Client: The target is a DUF4377 domain-containing protein from Neisseria animaloris, possibly just one domain of it.

Target sequence: MNIFHKLTCLLTVAAGACTVSPASSDIYWVSGTKAECSAGAGKMMCLRVSKHPDLQQADWQYFYAPIKGFVFEEGILKKIEVRKTELVPETVPADASSIRYTLVRELEKRPDNPELYR

Starting nanobody: EVQLVESGGGVVQPGGSLRLSCAASGSISGAQFMAWYRQAPGKQRELVALITSGGNTYSADSVKGRFTISRVNAKDTVYLQMNSLRPEDTALYYCYMFTWYGGRAIRYWGQGTLVTVSS

The predicted pose of the binder on its target:
Amino acid sequence: MNIFHKLTCLLTVAAGACTVSPASSDIYWVSGTKAECSAGAGKMMCLRVSKHPDLQQADWQYFYAPIKGFVFEEGILKKIEVRKTELVPETVPADASSIRYTLVRELEKRPDNPELYR
Amino acid sequence: EVQLVESGGGVVQPGGSLRLSCAASGSISGAQFMAWYRQAPGKQRELVALITSGGNTYSADSVKGRFTISRVNAKDTVYLQMNSLRPEDTALYYCYMFTWYGGRAIRYWGQGTLVTVSS
């Protein structure tokens, strides 16, 4: 193995900023409607989210996690960019998701319409 | 399972008013949308107005300012107030209910009530 190659690998691993915490950015559609969903011993109102960027191929799922910075507007369908950050295990409460969702930007909003749902 | 029954259609002169009613056989309080659609002869069915579970409303551009949708959840009833009627509003008007159930979109349609605006 080349000494230069080993030094490069060690430098990237040893750097304090070299944490394996990939921030990724995805496009979500968020319905202007919520639906009743199960939450532990009770029920809650969940967001309806499609992770498919093409609205014509949307797959609406319950979404239980908060999206930091996102404001739900009843009756408004929103296209958003979301950053996912994997949390370091020692900072995650025992009953919390290991993924933090953060709003990057609102890309589009329009009046909600039942014809937009397959 | 849920049945929607429209009433209040009829013949009216241009400029007149009608109020359509839609009685549901079950609770509408959980519905994400209640709506009115219409279909004129030889045309595709089109959304006229909708109301969300939170009470937000939307109307098609062709009826904006003239038609108002409302819902009274305690009566399981939806209304369409139609003012300043025009001959082009002549159509069969359908009540519509949309709900999320088991993660799927479930849709119910009424049989329709006829509105004729004759000059």
């Amino acid at each position: 193995m080349n000494i230069f190659h080993k030094l490069t690998c060690l430098l990237t691993v040893a750097a304090g900023a070299c944490t394996v915490s990939p921030a990724s950015s995805d496009i979500y559609w968020v319905s202007g409607t919520k639906a009743e969903c199960s939450a532990g011993a009770g029920k809650m109102m969940c967001l309806r989210v499609s992770k498919h960027p093409d609205l014509q191929q949307a797959d609406w799922q319950y979404f239980y996690a908060p999206i930091k910075g996102f404001v739900f507007e009843e009756g408004i369908l929103k296209k958003i960019e979301v950053r996912k950050t994997e949390l370091v295990p020692e900072t995650v409460p025992a009953d919390a998701s290991s993924i933090r969702y953060t709003l990057v930007r609102e890309l589009e909003k329009r009046p909600d319409n039942p014809e937009l749902y397959r | 399972e849920v049945q929607l029954v429209e009433s209040g259609g009829g013949v009216v002169q241009p400029g007149g008013s009608l109020r359509l009613s839609c009685a549901a056989s079950g609770s509408i309080s959980g519905a994400q949308f209640m709506a009115w659609y219409r279909q004129a002869p030889g045309k595709q069915r089109e959304l006229v107005a909708l109301i969300t579970s939170g009470g937000n409303t939307y109307s098609a551009d062709s009826v904006k300012g003239r038609f108002t949708i409302s819902r009274v959840n305690a009566k399981d009833t939806v209304y369409l107030q139609m003012n300043s009627l025009r001959p082009e509003d002549t159509a069969l008007y359908y009540c519509y209910m949309f709900t999320w159930y088991g993660g799927r979109a479930i849709r119910y349609w009424g049989q329709g009530t006829l509105v004729t605006v004759s000059s």

Where is the site?

Consultant: It spans the target's strand residues Arg48 and Tyr62, loop residues Thr33 and Glu74, and the tail from Pro111 to Arg118. Numbering is sequential along each chain, without an antibody scheme. All structures and outcomes here are computed rather than measured, resting on a computational prediction of the interface.

Client: What does N56D do in CDR2?

Consultant: It is strongly disfavored by the calculation. The binder's Asn56 hydrogen-bonds to the side chain and backbone of target Glu74, whereas the mutant has no reliable pose. Aspartate cannot donate those bonds and probably repels the glutamate.

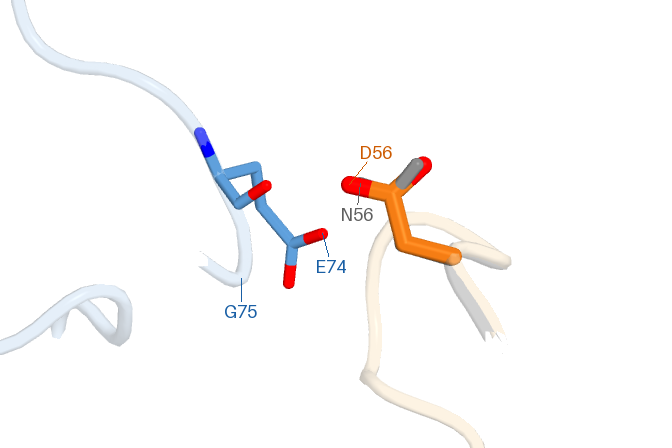
N56D overlaid on the earlier pose near target Glu74 and Gly75, with the old side chain gray, the new one orange and target residues blue. Each close-up shows one of several predicted models, with close polar atoms joined by dashes; the description keeps to bonds found in a majority of the models.

Client: And Y96F, in CDR3?

Consultant: This mutant is predicted to bind more tightly and becomes the working design. Without its hydroxyl, the ring still rests on target Pro114 and also meets Glu115. The binder's Tyr37 gains a hydrogen bond to target Asn113 while other contacts fade, so the benefit may be indirect.

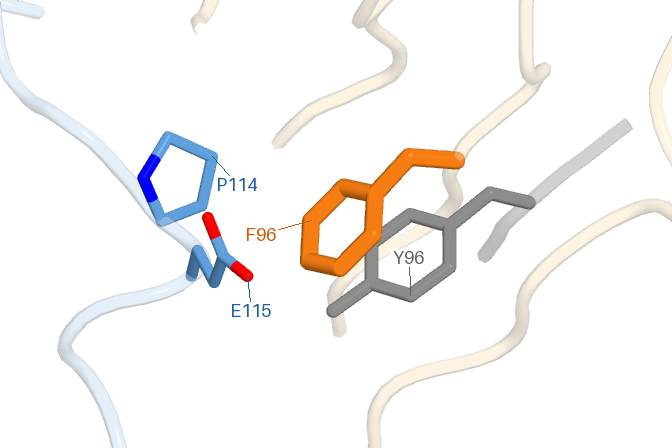
Y96F beside target Pro114 and Glu115.

Client: What about F33W in CDR1, together with S53N in CDR2?

Consultant: The calculation strongly disfavors them. The binder's Phe33 sits among target Thr33, Gly75, Asp112 and Pro114, and its Ser53 hydrogen-bonds to target Glu74. The mutant cannot be placed confidently. Tryptophan may be too bulky, though the substitutions are not separated.

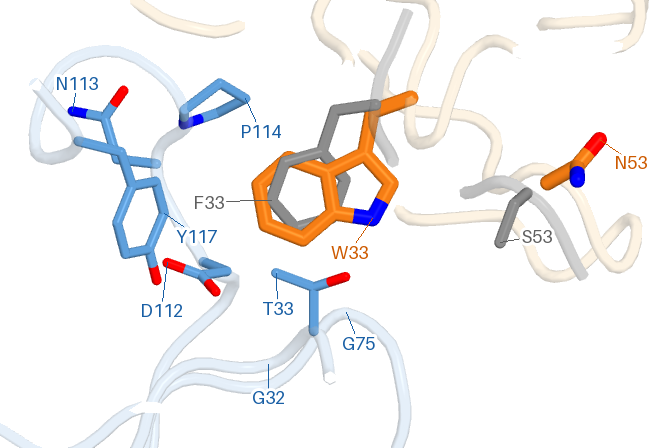
F33W and S53N with target residues including Thr33, Asp112 and Pro114.

Client: How do N56M and F98Q fare?

Consultant: Predicted binding is much weaker, with no dependable pose. Methionine cannot make the asparagine's hydrogen bonds to target Glu74, and glutamine removes a CDR3 ring that lies against target Pro114 and Tyr117. Either loss could matter.

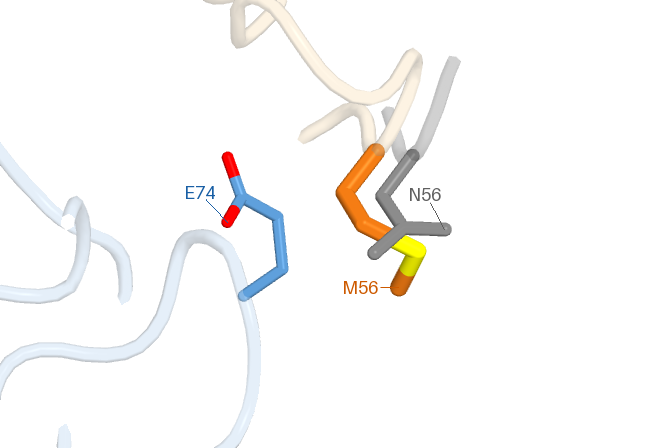
N56M near target Glu74.

Client: Suppose two glycines change, with G54A and G103S?

Consultant: That mutant is disfavored. In CDR2, Ala54 keeps the backbone hydrogen bond to target Glu74. In CDR3, Ser103 loses the glycine's backbone bonds to target Arg48 and Tyr62, although the binder's Gly102 picks up Arg48. This hints at a rearranged loop without clearing the alanine.

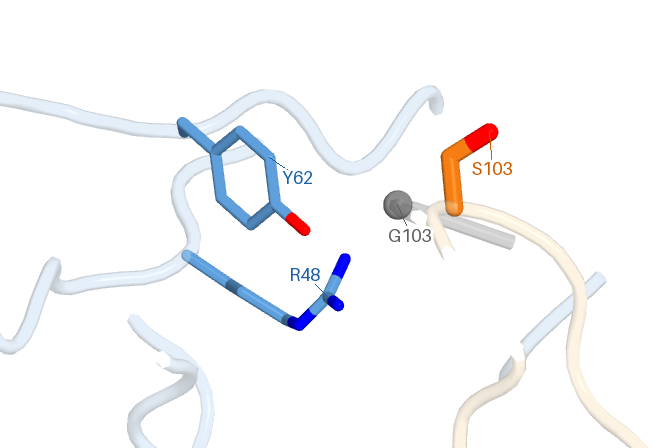
G103S near target Arg48 and Tyr62.

Client: What happens next door, with G102R?

Consultant: Predicted binding is essentially unchanged, so the glycine stays. Both residues only graze target Tyr62, and the long charged side chain apparently finds no partner.

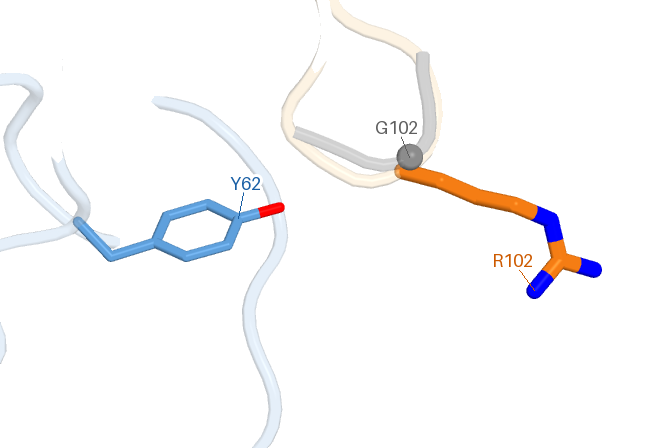
G102R near target Tyr62.

Client: And L50N, in CDR2?

Consultant: It is predicted to bind far more weakly. Leucine and asparagine alike hardly reach target Asp112, so direct contacts do not explain this. The binder's Phe33 and Tyr58 lose contacts with target Gly75 and Glu74, respectively; perhaps leucine supports these neighbors.

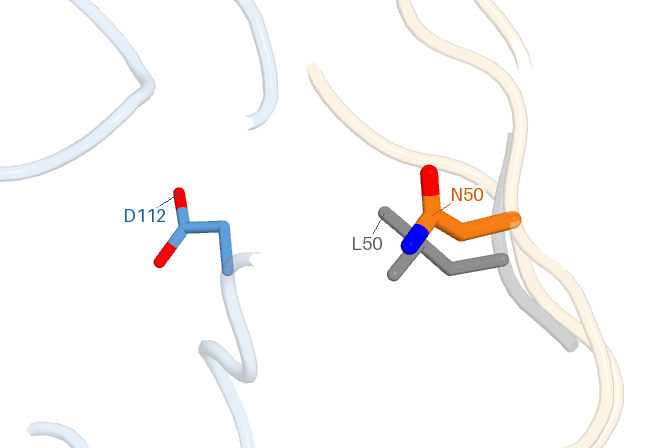
L50N near target Asp112.

Client: How does Y58K compare?

Consultant: It is heavily disfavored. This CDR2 tyrosine lies across target Gly75, Ile76 and Pro111 and hydrogen-bonds to the backbone of Glu74. With lysine, no convincing pose emerges. A flexible, charged chain is probably a poor replacement for that flat surface.

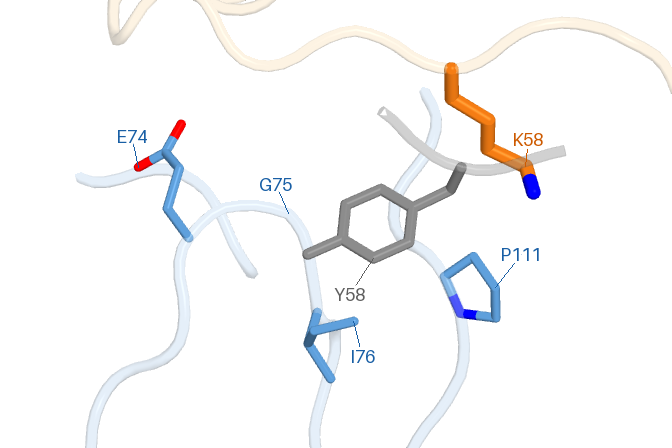
Y58K with target Glu74, Gly75, Ile76 and Pro111.

Client: What about Y58D paired with F98L?

Consultant: Binding is predicted to weaken sharply. The pose shifts, and the binder's Asp58 holds no consistent contact, while Leu98 still meets target Pro114 and Tyr117. Losing the ring at 58 fits the lysine result, but the leucine may contribute.

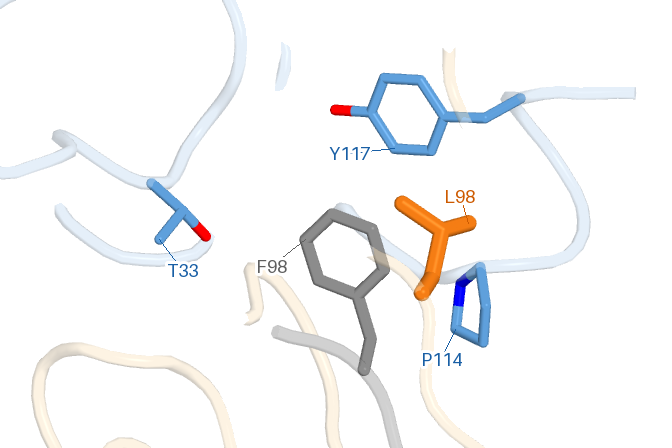
F98L with target Thr33, Pro114 and Tyr117.

Client: And F33D with G54Y?

Consultant: The calculation strongly disfavors this pair, and the pose becomes uncertain. Aspartate replaces a well-packed ring with a negative charge near target Asp112. Tyrosine adds bulk where the binder's backbone bonds to target Glu74. Both are plausible causes.

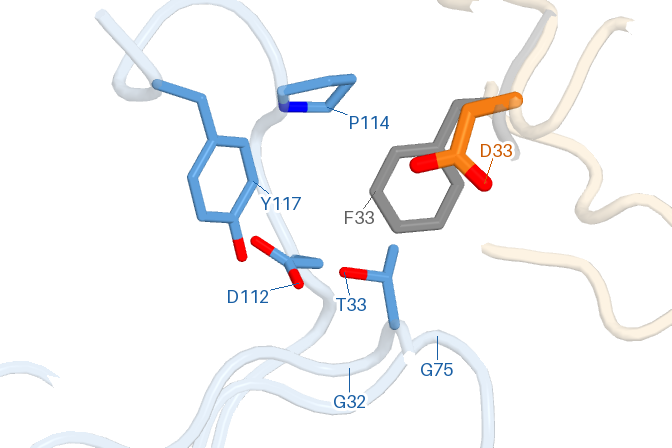
F33D overlaid on the earlier pose near target Thr33, Asp112 and Pro114.

Client: What comes of G54D with F96Y?

Consultant: The mutant is predicted to bind much more weakly, and it lacks a trustworthy pose. F96Y merely restores the starting tyrosine by target Pro114, leaving G54D as the only difference from the starting nanobody. That points to the aspartate, which would put like charges together at target Glu74.

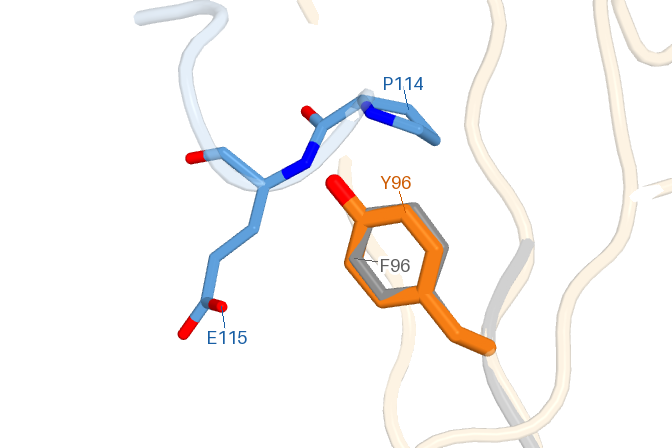
F96Y overlaid on the earlier pose near target Pro114 and Glu115.

Client: And F98Q combined with G103D?

Consultant: They are strongly disfavored, with no settled pose. The ring against target Pro114 and Tyr117 disappears, as does the glycine whose backbone bonds to target Arg48 and Tyr62. Aspartate could in principle pair with Arg48, but no such benefit shows in this combination.

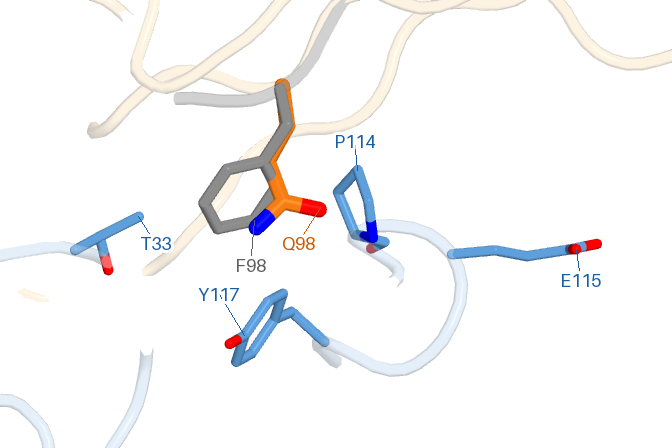
F98Q overlaid on the earlier pose near target Pro114 and Tyr117.

Client: What does N56R do?

Consultant: The calculation favors it, and it joins Phe96 in the working design. Arginine gives up the hydrogen bond to target Glu74's side chain, keeps the one to its backbone, and extends over Gly75 and Ile76. Longer reach and positive charge plausibly suit this acidic loop, although no salt bridge appears.

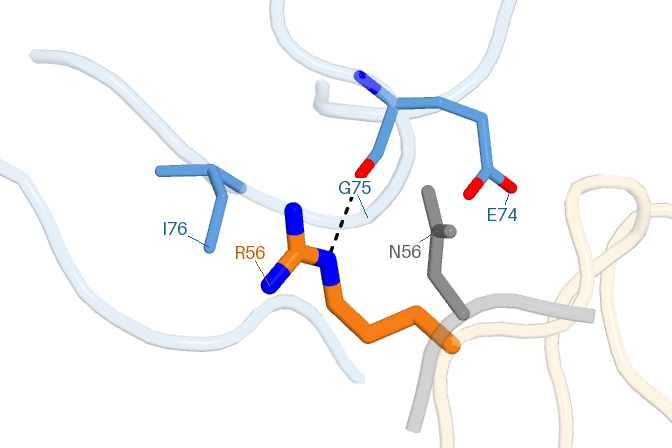
N56R with target Glu74, Gly75 and Ile76.

Client: How about F96Y with F98Y?

Consultant: Together they are predicted to bind more tightly, and both enter the working design. The binder's Tyr96 stays on target Pro114 and adds packing and a hydrogen bond with Glu115. Its Tyr98 keeps the phenylalanine's contacts with target Pro114 and Tyr117. Neither earns the credit alone, and since phenylalanine at 96 is favored in the starting background, that preference may depend on its neighbors.

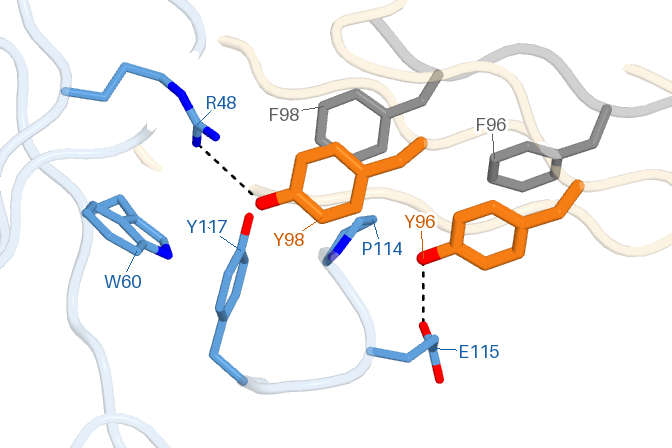
F98Y and F96Y with target residues including Pro114, Glu115 and Tyr117.

Client: What about T52K, in CDR2?

Consultant: Predicted binding falls steeply. The threonine fits against target Thr33 and Glu74 and hydrogen-bonds to the latter, while the lysine mutant has no credible pose. Despite its complementary charge, lysine is probably too long for this spot.

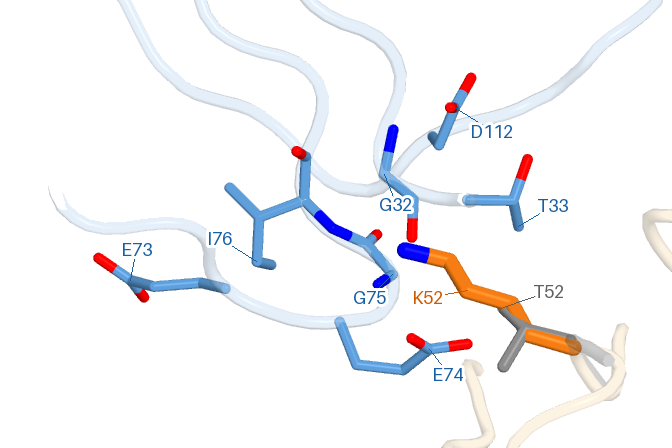
T52K overlaid on the earlier pose near target Thr33 and Glu74.

Client: And G54S with W100Y?

Consultant: This mutant is strongly disfavored. The binder's Ser54 still hydrogen-bonds to target Glu74. In CDR3, Tyr100 retains the tryptophan's contacts with target Ala35, Arg48, Trp60 and Tyr62 and bonds to Trp60's backbone, but loses Gln61. The contacts hardly explain so large a drop; a smaller ring or a less flexible CDR2 could be responsible.

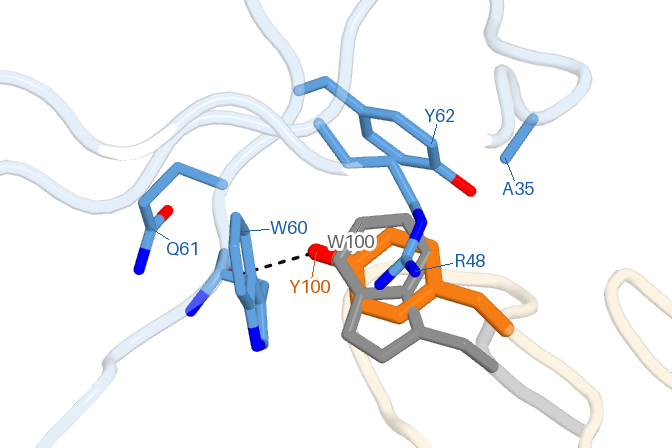
W100Y with target Ala35, Arg48, Trp60, Gln61 and Tyr62.

Client: How do S53P and R107V turn out?

Consultant: They are predicted to bind far more weakly, without a reliable pose. The binder's Arg107, in CDR3, forms a salt bridge with target Glu115 and hydrogen-bonds to the backbone of Pro114 and Tyr117. Valine can do neither. The serine only skims the target here, but proline could also distort CDR2.

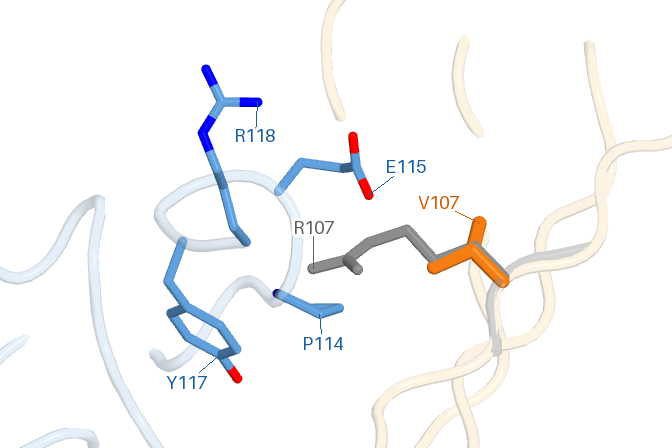
R107V overlaid on the earlier pose near target Pro114, Glu115, Tyr117 and Arg118.

Client: What about T52A with S53N?

Consultant: The calculation is about neutral, so the working design stands. Alanine still touches target Glu74 but loses the hydrogen bond. Meanwhile, the binder's Asn53 reaches target Thr33 and the backbone of Lys34, and its Gly55 bonds to Glu74, possibly compensating. Tolerance of asparagine here casts suspicion on tryptophan in the F33W and S53N pair, though the background differs.

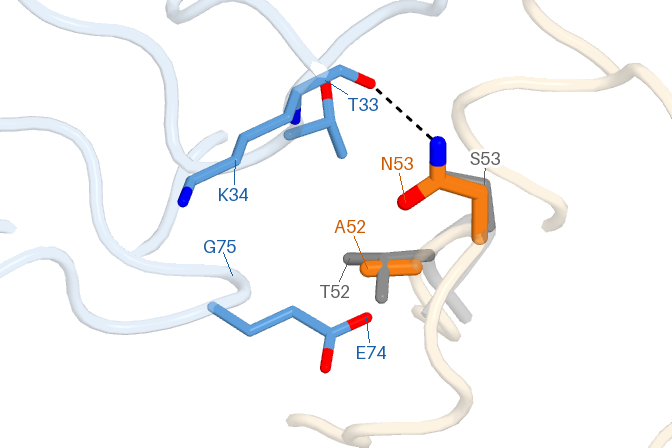
T52A and S53N with target Thr33, Lys34, Glu74 and Gly75.

Client: And F33Y?

Consultant: Predicted binding stays about the same, and phenylalanine remains. Tyrosine keeps the ring's contacts and adds hydrogen bonds to target Asp112 and the backbone of Gly32 and Thr33. These may only repay the cost of taking a hydroxyl out of water.

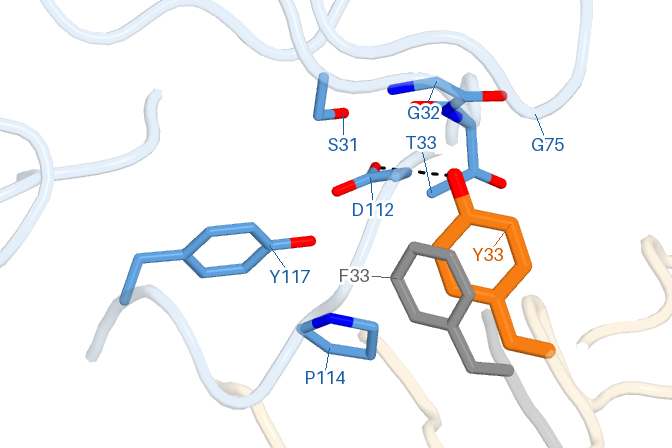
F33Y with target residues including Gly32, Thr33, Asp112 and Pro114.

Client: Which design is best overall?

Consultant: The working design, which differs from the start by N56R and F98Y, with position 96 back at tyrosine. It has a confidently modelled interface and is predicted to bind much more tightly than the starting nanobody.

Final sequence: EVQLVESGGGVVQPGGSLRLSCAASGSISGAQFMAWYRQAPGKQRELVALITSGGRTYSADSVKGRFTISRVNAKDTVYLQMNSLRPEDTALYYCYMYTWYGGRAIRYWGQGTLVTVSS

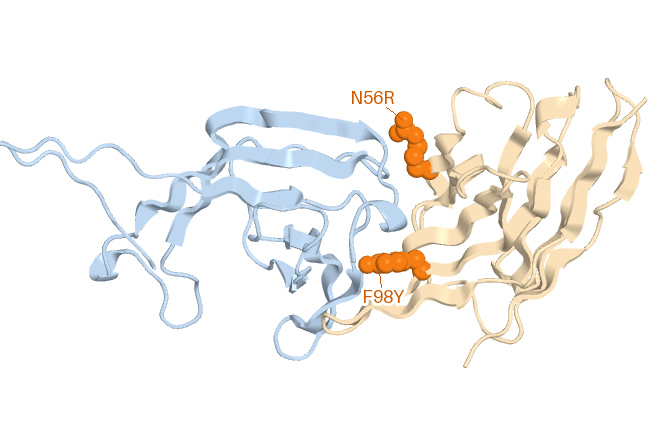
The whole final complex, with the target pale blue, the binder pale orange and side chains that differ from the start as orange spheres.

Client: So what does this target want from a binder?

Consultant: Around target Glu74, the predictions favor a compact CDR2 with a small residue at 52, glycine at 54 and arginine at 56, backed by Leu50 and the ring of Tyr58. Around target Pro114, they favor aromatics: phenylalanine or tyrosine at binder position 33, and tyrosines at 96 and 98. The binder's Arg107 complements target Glu115, while its Trp100 covers the patch around target Arg48 and Trp60, with Gly103 nearby. The case for keeping these three binder residues rests on paired substitutions.

The predictions argue against aspartate at 54 or 56, lysine at 52 or 58, and asparagine at 50. Less directly, they discourage replacing the rings at 33 and 98 with smaller polar side chains. Extra hydrogen bonds alone do not guarantee tighter predicted binding.